# Shaping a nanobody against excisionase

An arginine projects from a helix of the target, an excisionase from Oxalobacteraceae, with an aspartate and an isoleucine nearby. A binder at this site meets positive charge, negative charge and hydrocarbon within a short reach.

Target sequence: MNMGEHDMVAKLVETIERNARAAAAKAEAERQPLAWVKLERYVEISGDSVDSVQARRKAGKWLDGNQCKIVDGRLWINLPAVEEWVAKWEQTSPARQASNSGPASKANRSA

Starting nanobody: QVQLVESGGGLVQAGGSLRLSCAASGFTLSKDAIHWYRQAPGKEREWVAAIATDDGGTHYADSVKGRFTISRDNAKNTVYLQMNSLKPEDTAVYYCNVDKLADKFRFYQYWGQGTQVTVSA

Predicted complex (target, then binder):
């Protein structure tokens, strides 16, 4: 009798833990980013714009084969490369390089 | 409308130099980034260099840095690729390229017909 009730409680706990692990794995899989997305999707998820992306490409800030490339007439964005570009911005800015030898610049560049 | 015509290729011995030209028509040169690519027989096309608009500067593949220089003459609507210290590995057809936003999310890629560069040992 007591074995049957303990077995039922043990199976309930195993089911809850299995469901929790499955829910966590599903949530992690849904958070896994695509490496490449079409420009249309990129502007939807990032708040960026087509004009800004094209201006960066024309200015050489983004290079084809790195942050983006054209495939079948559509621009595809390499999201990991864009994230890296954002993370390194301070290191590549000429104004920032000129001021890196002194106190940090206080320029607020929220745009 | 957009046309790109490469010229200046030829046969040269290793260590020599060539200057390639890309004459553009149908667009204003200074408003677009212009690229050079090359393709060797049996290999995929590879990016070589780019000249950006305005103050965006010049950019090079690691394999050509220090040897190749891209420049632009806006009055002639022409981009140049000065190739120095040429190696047999630089043997390829060289293409210039521009892409243009055609509509909201579509791009047209424009290529010249290419110019052959052959570097003999």
């Amino acid at each position: 009798m007591n074995m049957g009730e303990h077995d039922m409680v043990a199976k309930l706990v195993e089911t809850i833990e299995r469901n929790a692990r499955a829910a966590a794995a599903k949530a992690e899989a849904e958070r896994q980013p695509l490496a490449w997305v079409k420009l249309e999707r990129y502007v939807e998820i990032s708040g960026d714009s087509v004009d800004s992306v094209q201006a960066r490409r024309k200015a050489g800030k983004w290079l084809d084969g790195n942050q983006c490339k054209i495939v079948d007439g559509r621009l595809w964005i390499n999201l990991p490369a864009v994230e890296e570009w954002v993370a390194k911005w301070e290191q590549t800015s000429p104004a920032r390089q000129a001021s890196n030898s002194g106190p940090a610049s206080k320029a607020n560049r929220s745009a | 409308q957009v046309q790109l015509v490469e010229s200046g290729g030829g046969l040269v011995q290793a260590g020599g130099s060539l200057r390639l030209s890309c004459a553009a028509s149908g667009f204003t040169l200074s408003k677009d980034a212009i690229h050079w690519y090359r393709q060797a027989p049996g290999k995929e096309r590879e990016w070589v260099a780019a000249i950006a608009t305005d103050d965006g500067g010049t950019h090079y593949a690691d394999s050509v840095k220090g040897r190749f220089t891209i420049s632009r003459d806006n009055a002639k609507n022409t981009v140049y690729l000065q190739m120095n210290s040429l190696k047999p590995e630089d043997t390829a057809v060289y293409y210039c390229n521009v892409d243009k936003l055609a509509d909201k999310f579509r791009f047209y890629q424009y290529w010249g017909q290419g110019t052959q560069v052959t570097v003999s040992a």

Every structure and binding outcome here comes from computation, and none has been measured. Numbering is sequential along each chain and follows no antibody scheme.

The starting nanobody is the first working design. Its CDR1 and CDR2 loops meet target K58, A59, G60 and L63. In CDR3, D99 pairs with the arginine, target R57, while F105 and F107 lie against a largely hydrophobic surface. All substitutions are in the binder.

## Trial 1

What follows from T53S in CDR2 together with D99Y in CDR3?

Prediction: A large loss, with no reliable pose. Serine could keep T53's hydrogen bonds to target K58, though it has less surface for packing. Tyrosine cannot reproduce D99's salt bridge to target R57 and may crowd the site.

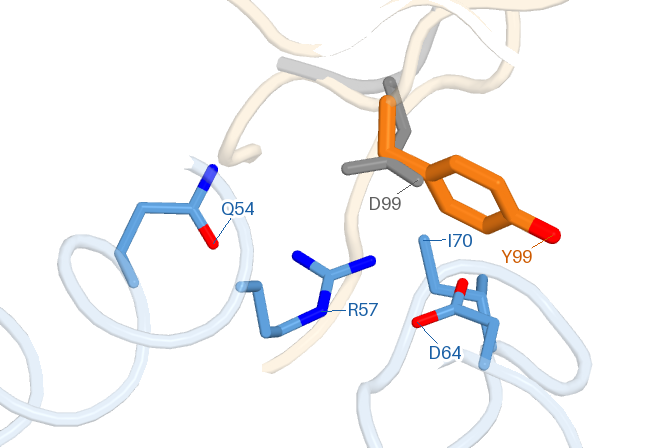
D99Y near target R57, D64 and I70, with the old side chain gray, the new one orange and target residues blue. Each close-up shows one of several predicted models, with close polar atoms joined by dashes; only those that persist from model to model count as bonds in the text.

## Trial 2

How does D99Y fare alongside K104L, also in CDR3?

Prediction: The variant badly underperforms in silico and cannot be placed with confidence. K104 only grazes target V50, so suspicion falls on the tyrosine shared with trial 1, although neither trial isolates it.

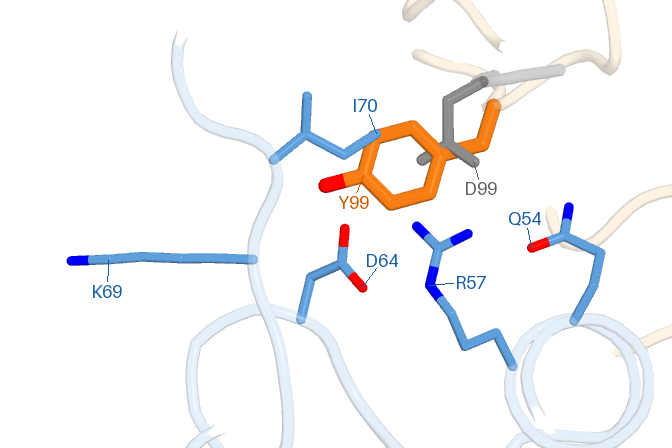
D99Y overlaid on the working design's pose, near target R57, D64 and I70.

## Trial 3

What happens when CDR3 takes L101G and F105Y?

Prediction: The modelled interface deteriorates sharply, leaving no dependable pose. Glycine removes the side chain resting on target V50 and may loosen the loop. Tyrosine adds a polar hydroxyl to the ring lying against target L39, E40, V43 and V50. Either could contribute.

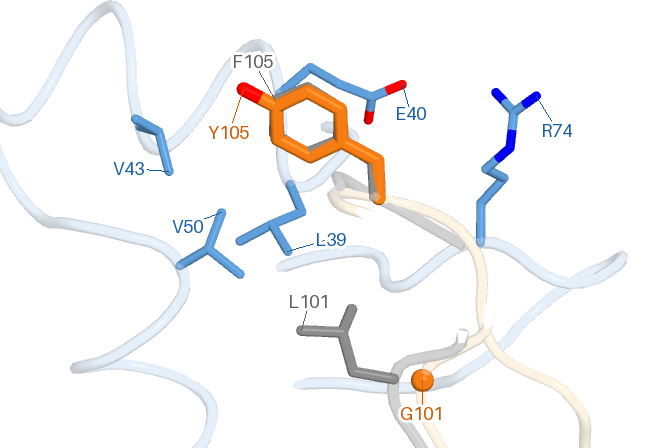
F105Y and L101G with target L39, E40, V43 and V50.

## Trial 4

What is the effect of A52G in CDR2 with R106W in CDR3?

Prediction: A loss. A52 rests against target A59, which glycine merely brushes. Tryptophan removes a positive charge near target R74 and lies against both that residue and G73, but the pose shifts. These contacts do not clearly explain the decline.

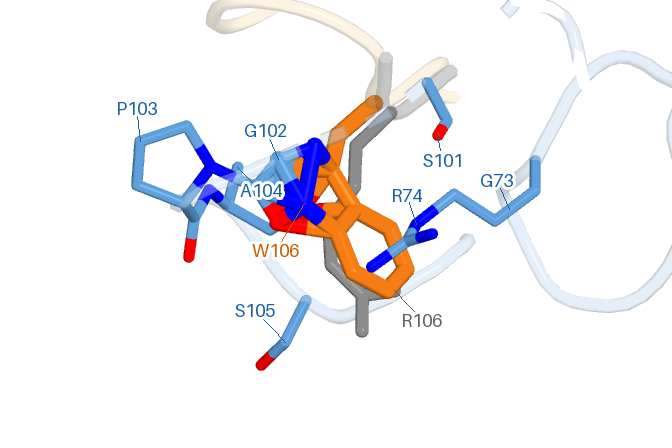
R106W with target G73, R74 and the stretch from S101 to S105.

## Trial 5

How do H59Q in CDR2 and F105Y in CDR3 compare with the working design?

Prediction: The pair underperforms in silico. Q59 keeps histidine's contact with target G60 but loses L63, while Y105 keeps target L39, E40 and V50 but loses V43. The pose shifts, and packing also disappears between T53 and target K58 and between L101 and target V50. Thinner packing plausibly accounts for the result.

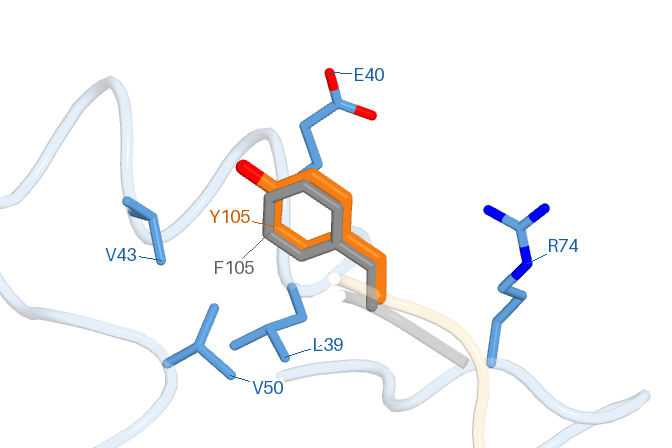
F105Y beside target L39, E40, V43 and V50.

## Trial 6

What do L101F and R106K do in CDR3?

Prediction: They bring a large loss, and no credible pose emerges. Phenylalanine may be too bulky for leucine's place on target V50, while lysine retains the positive charge near target R74. Their effects cannot be separated.

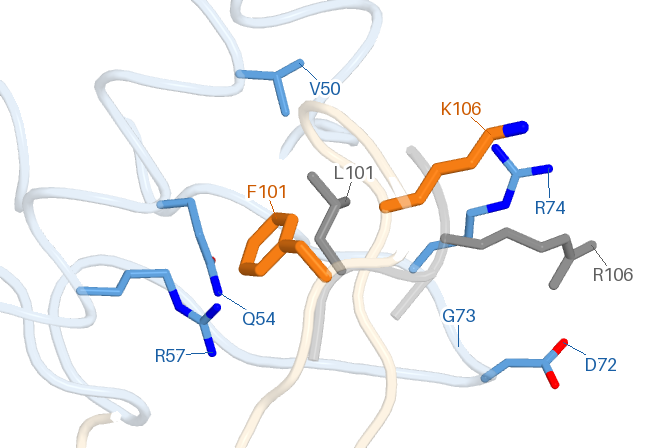
L101F and R106K overlaid on the working design's pose, near target V50, Q54 and R74.

## Trial 7

How does CDR3 respond to D99W with F105R?

Prediction: The modelled interface deteriorates severely, and the binder's placement is uncertain. Tryptophan gives up the salt bridge to target R57, and arginine brings charge to where F105 covers target L39, V43 and V50. Both are plausible liabilities, even with target E40 nearby.

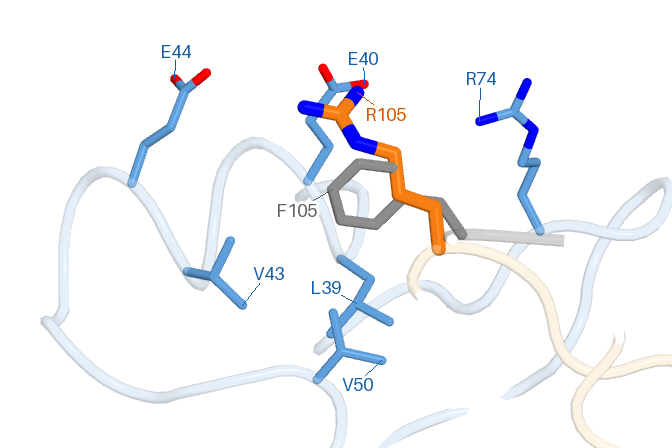
F105R overlaid on the working design's pose, near target L39, E40, V43 and V50.

## Trial 8

What does Q109V in CDR3 do alone?

Prediction: The variant is about level in silico and is not carried forward. Valine touches target I70 as glutamine does, suggesting that this contact needs no amide. Elsewhere, A33 loses its packing against target K58.

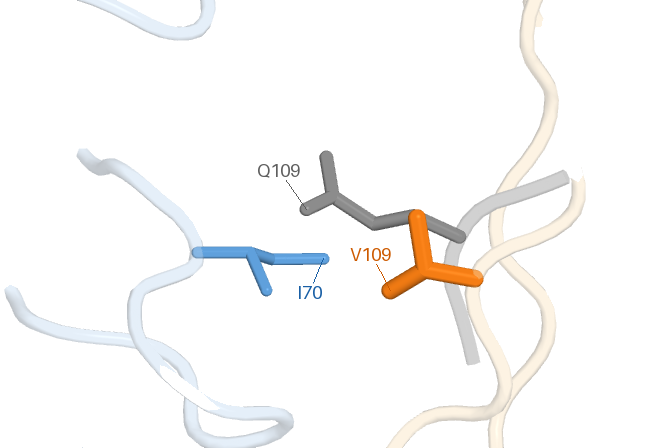
Q109V beside target I70.

## Trial 9

What comes of the single substitution H59E in CDR2?

Prediction: A large loss, without a trustworthy pose. Histidine lies against target G60 and L63. Neither offers a positive charge to compensate a carboxylate, so glutamate may be costly to bury there.

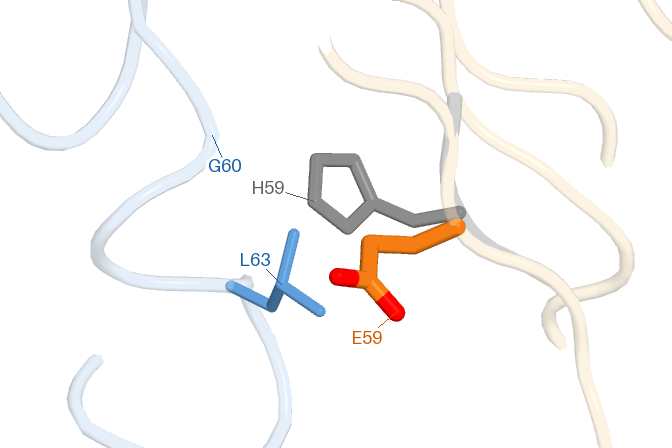
H59E overlaid on the working design's pose, near target G60 and L63.

## Trial 10

How does A52G in CDR2 fare with D99N in CDR3?

Prediction: The modelled interface improves, and both substitutions enter the working design. D99 pairs with target R57 but also sits near the negative target D64. Neutral N99 hydrogen-bonds to D64, makes a backbone hydrogen bond with R57 and stays against target I70. Replacing repulsion with a hydrogen bond is a likely benefit, though G52, which only skims target K58 to G60, may help the loop settle.

Elsewhere, A33 gains a backbone hydrogen bond with target K58, H35 meets target L63, and D55 forms a salt bridge with target K61. D32 loses its salt bridge to target K58, H59 its packing on target G60, and L101 its packing on target V50.

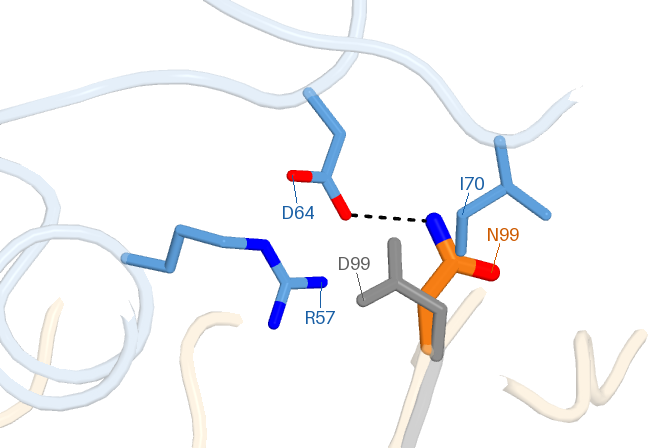
D99N with target R57, D64 and I70.

## Trial 11

What does A50D in CDR2 do to the new working design?

Prediction: It underperforms by a wide margin in silico. Both side chains hardly reach target L63, yet the pose moves. H35 parts from target L63, D55 loses its bridge to target K61, and N99 loses its backbone bond with target R57. The added charge may be disturbing its neighbours.

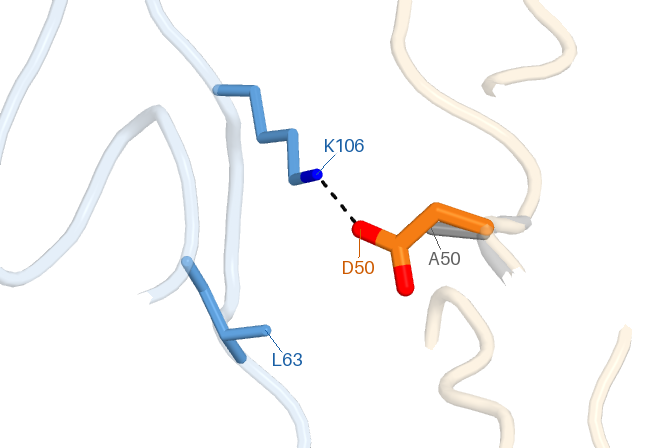
A50D with target L63 and K106.

## Trial 12

What results from A33W in CDR1 and N99Y in CDR3?

Prediction: A steep loss, with no convincing pose. A33 sits backbone to backbone with target K58, probably leaving little room for tryptophan. Tyrosine replaces the amide that bonds to target D64, and may be oversized too.

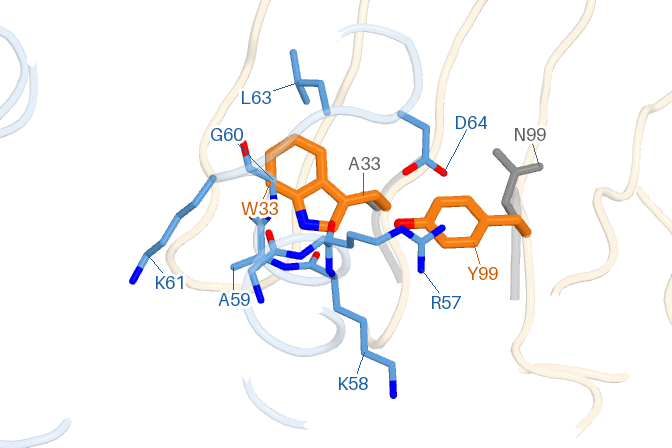
N99Y and A33W overlaid on the working design's pose, near target R57, K58 and D64.

## Trial 13

How does CDR2 respond to G52K with D55S?

Prediction: The modelled interface deteriorates greatly, and the pose is unresolved. Serine removes the salt bridge to target K61, while lysine puts a long, positive side chain where glycine skims target K58 to G60. Both probably make the loop a poorer match for this basic stretch.

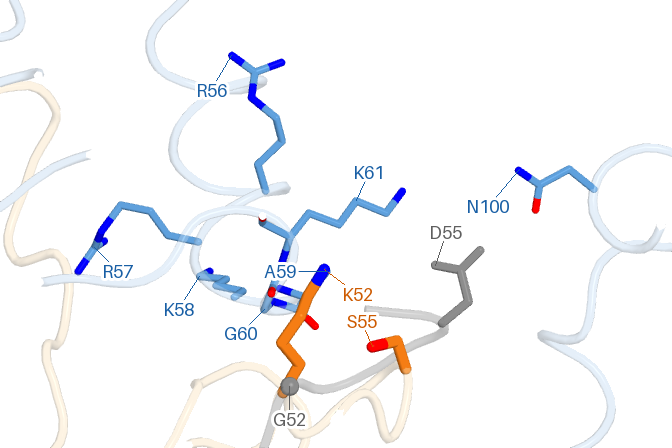
G52K and D55S overlaid on the working design's pose, near target K58, A59, G60 and K61.

## Trial 14

What happens with N99H and R106P in CDR3?

Prediction: The variant heavily underperforms in silico and has no reliable placement. Histidine may not match asparagine's hydrogen bond to target D64. Proline removes a positive charge near target R74, but could distort the backbone just before F107 bonds to target G73.

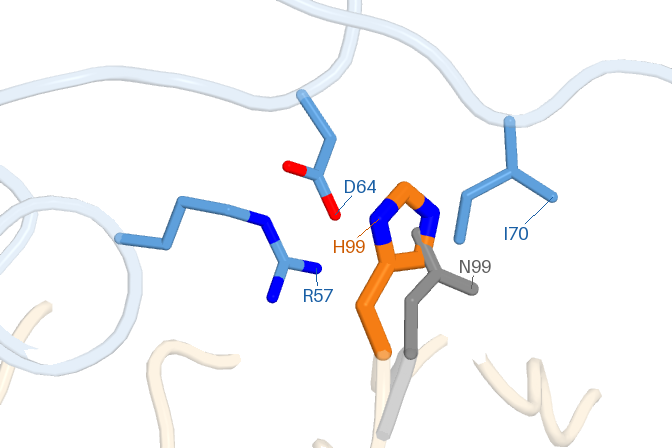
N99H overlaid on the working design's pose, near target R57, D64 and I70.

## Trial 15

What do A33D in CDR1 and G57E in CDR2 bring?

Prediction: A large loss, with the binding geometry left uncertain. Acidic residues might seem suited to the surroundings of target K58. However, A33 lies close against that residue and G57 grazes target A59, so small size may matter more than complementary charge.

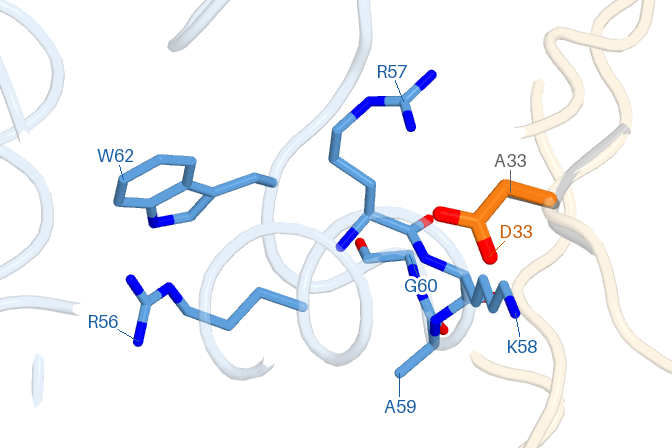
A33D overlaid on the working design's pose, near target R57, K58 and A59.

## Trial 16

How do H59L in CDR2 and F107Y in CDR3 perform?

Prediction: The modelled interface deteriorates drastically, yielding no dependable pose. Leucine cannot make H59's hydrogen bond to the backbone of target G60. Tyrosine adds a hydroxyl among target L39, Q54, R57, I70 and L75, where it may lack room or a partner.

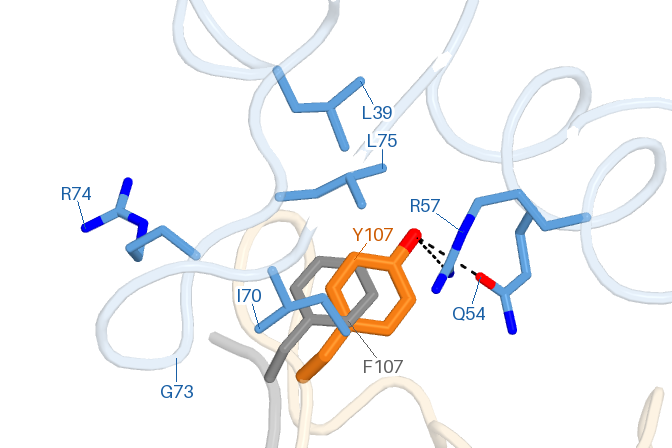
F107Y among target L39, Q54, R57, I70 and L75.

## Trial 17

What is the effect of F107I alone in CDR3?

Prediction: It outperforms the working design in silico and is kept. Isoleucine gives up the ring's contacts with target L39 and Q54, but retains R57, I70, L75 and the backbone bond to G73. The pose shifts: K104 now rests on target V50 and makes a backbone hydrogen bond with Q54, while F105 reaches target R74.

A33 loses its packing and T53 its backbone-to-backbone bond with target K58, and H35 leaves target L63. The smaller side chain may let CDR3 seat well enough to outweigh those costs.

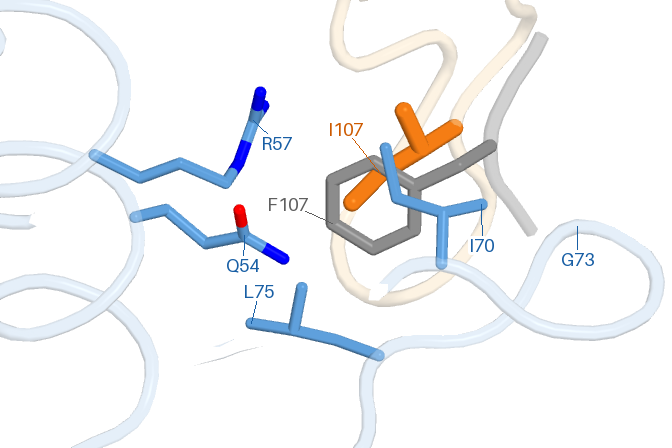
F107I with target Q54, R57, I70, G73 and L75.

## The resulting design

The best design carries A52G, D99N and F107I. It far outperforms the starting nanobody in silico, although its modelled interface is only moderately confident.

Final sequence: QVQLVESGGGLVQAGGSLRLSCAASGFTLSKDAIHWYRQAPGKEREWVAAIGTDDGGTHYADSVKGRFTISRDNAKNTVYLQMNSLKPEDTAVYYCNVNKLADKFRIYQYWGQGTQVTVSA

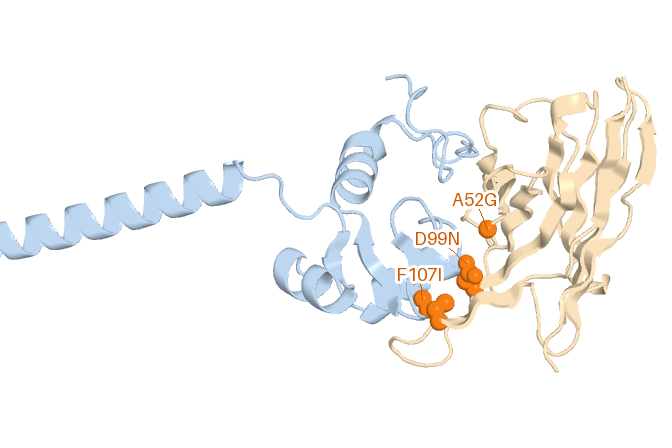
The whole final complex, with the target pale blue, the binder pale orange and side chains that differ from the start as orange spheres.

## What this target wants from a binder

In CDR3, the predictions favor a compact, neutral hydrogen-bonding residue at 99, facing target R57 and D64. They favor isoleucine at 107 against target I70 and L75, and retaining phenylalanine at 105 over target L39 and V50. Position 109 accepts glutamine or valine.

Along target K58 to L63, the favored binder keeps small residues at 33, 50 and 52, an acid at 55 for target K61, and histidine at 59 for target G60 and L63. T53 supplies a backbone bond to target A59, and framework W47 covers target L63.

The predictions disfavor acids at binder positions 50 and 59, each tested alone. Aromatic residues at 99, bulk or charge at 33, lysine at 52, arginine at 105 and tyrosine at 105 or 107 also accompany predicted losses, though that evidence comes only from paired substitutions.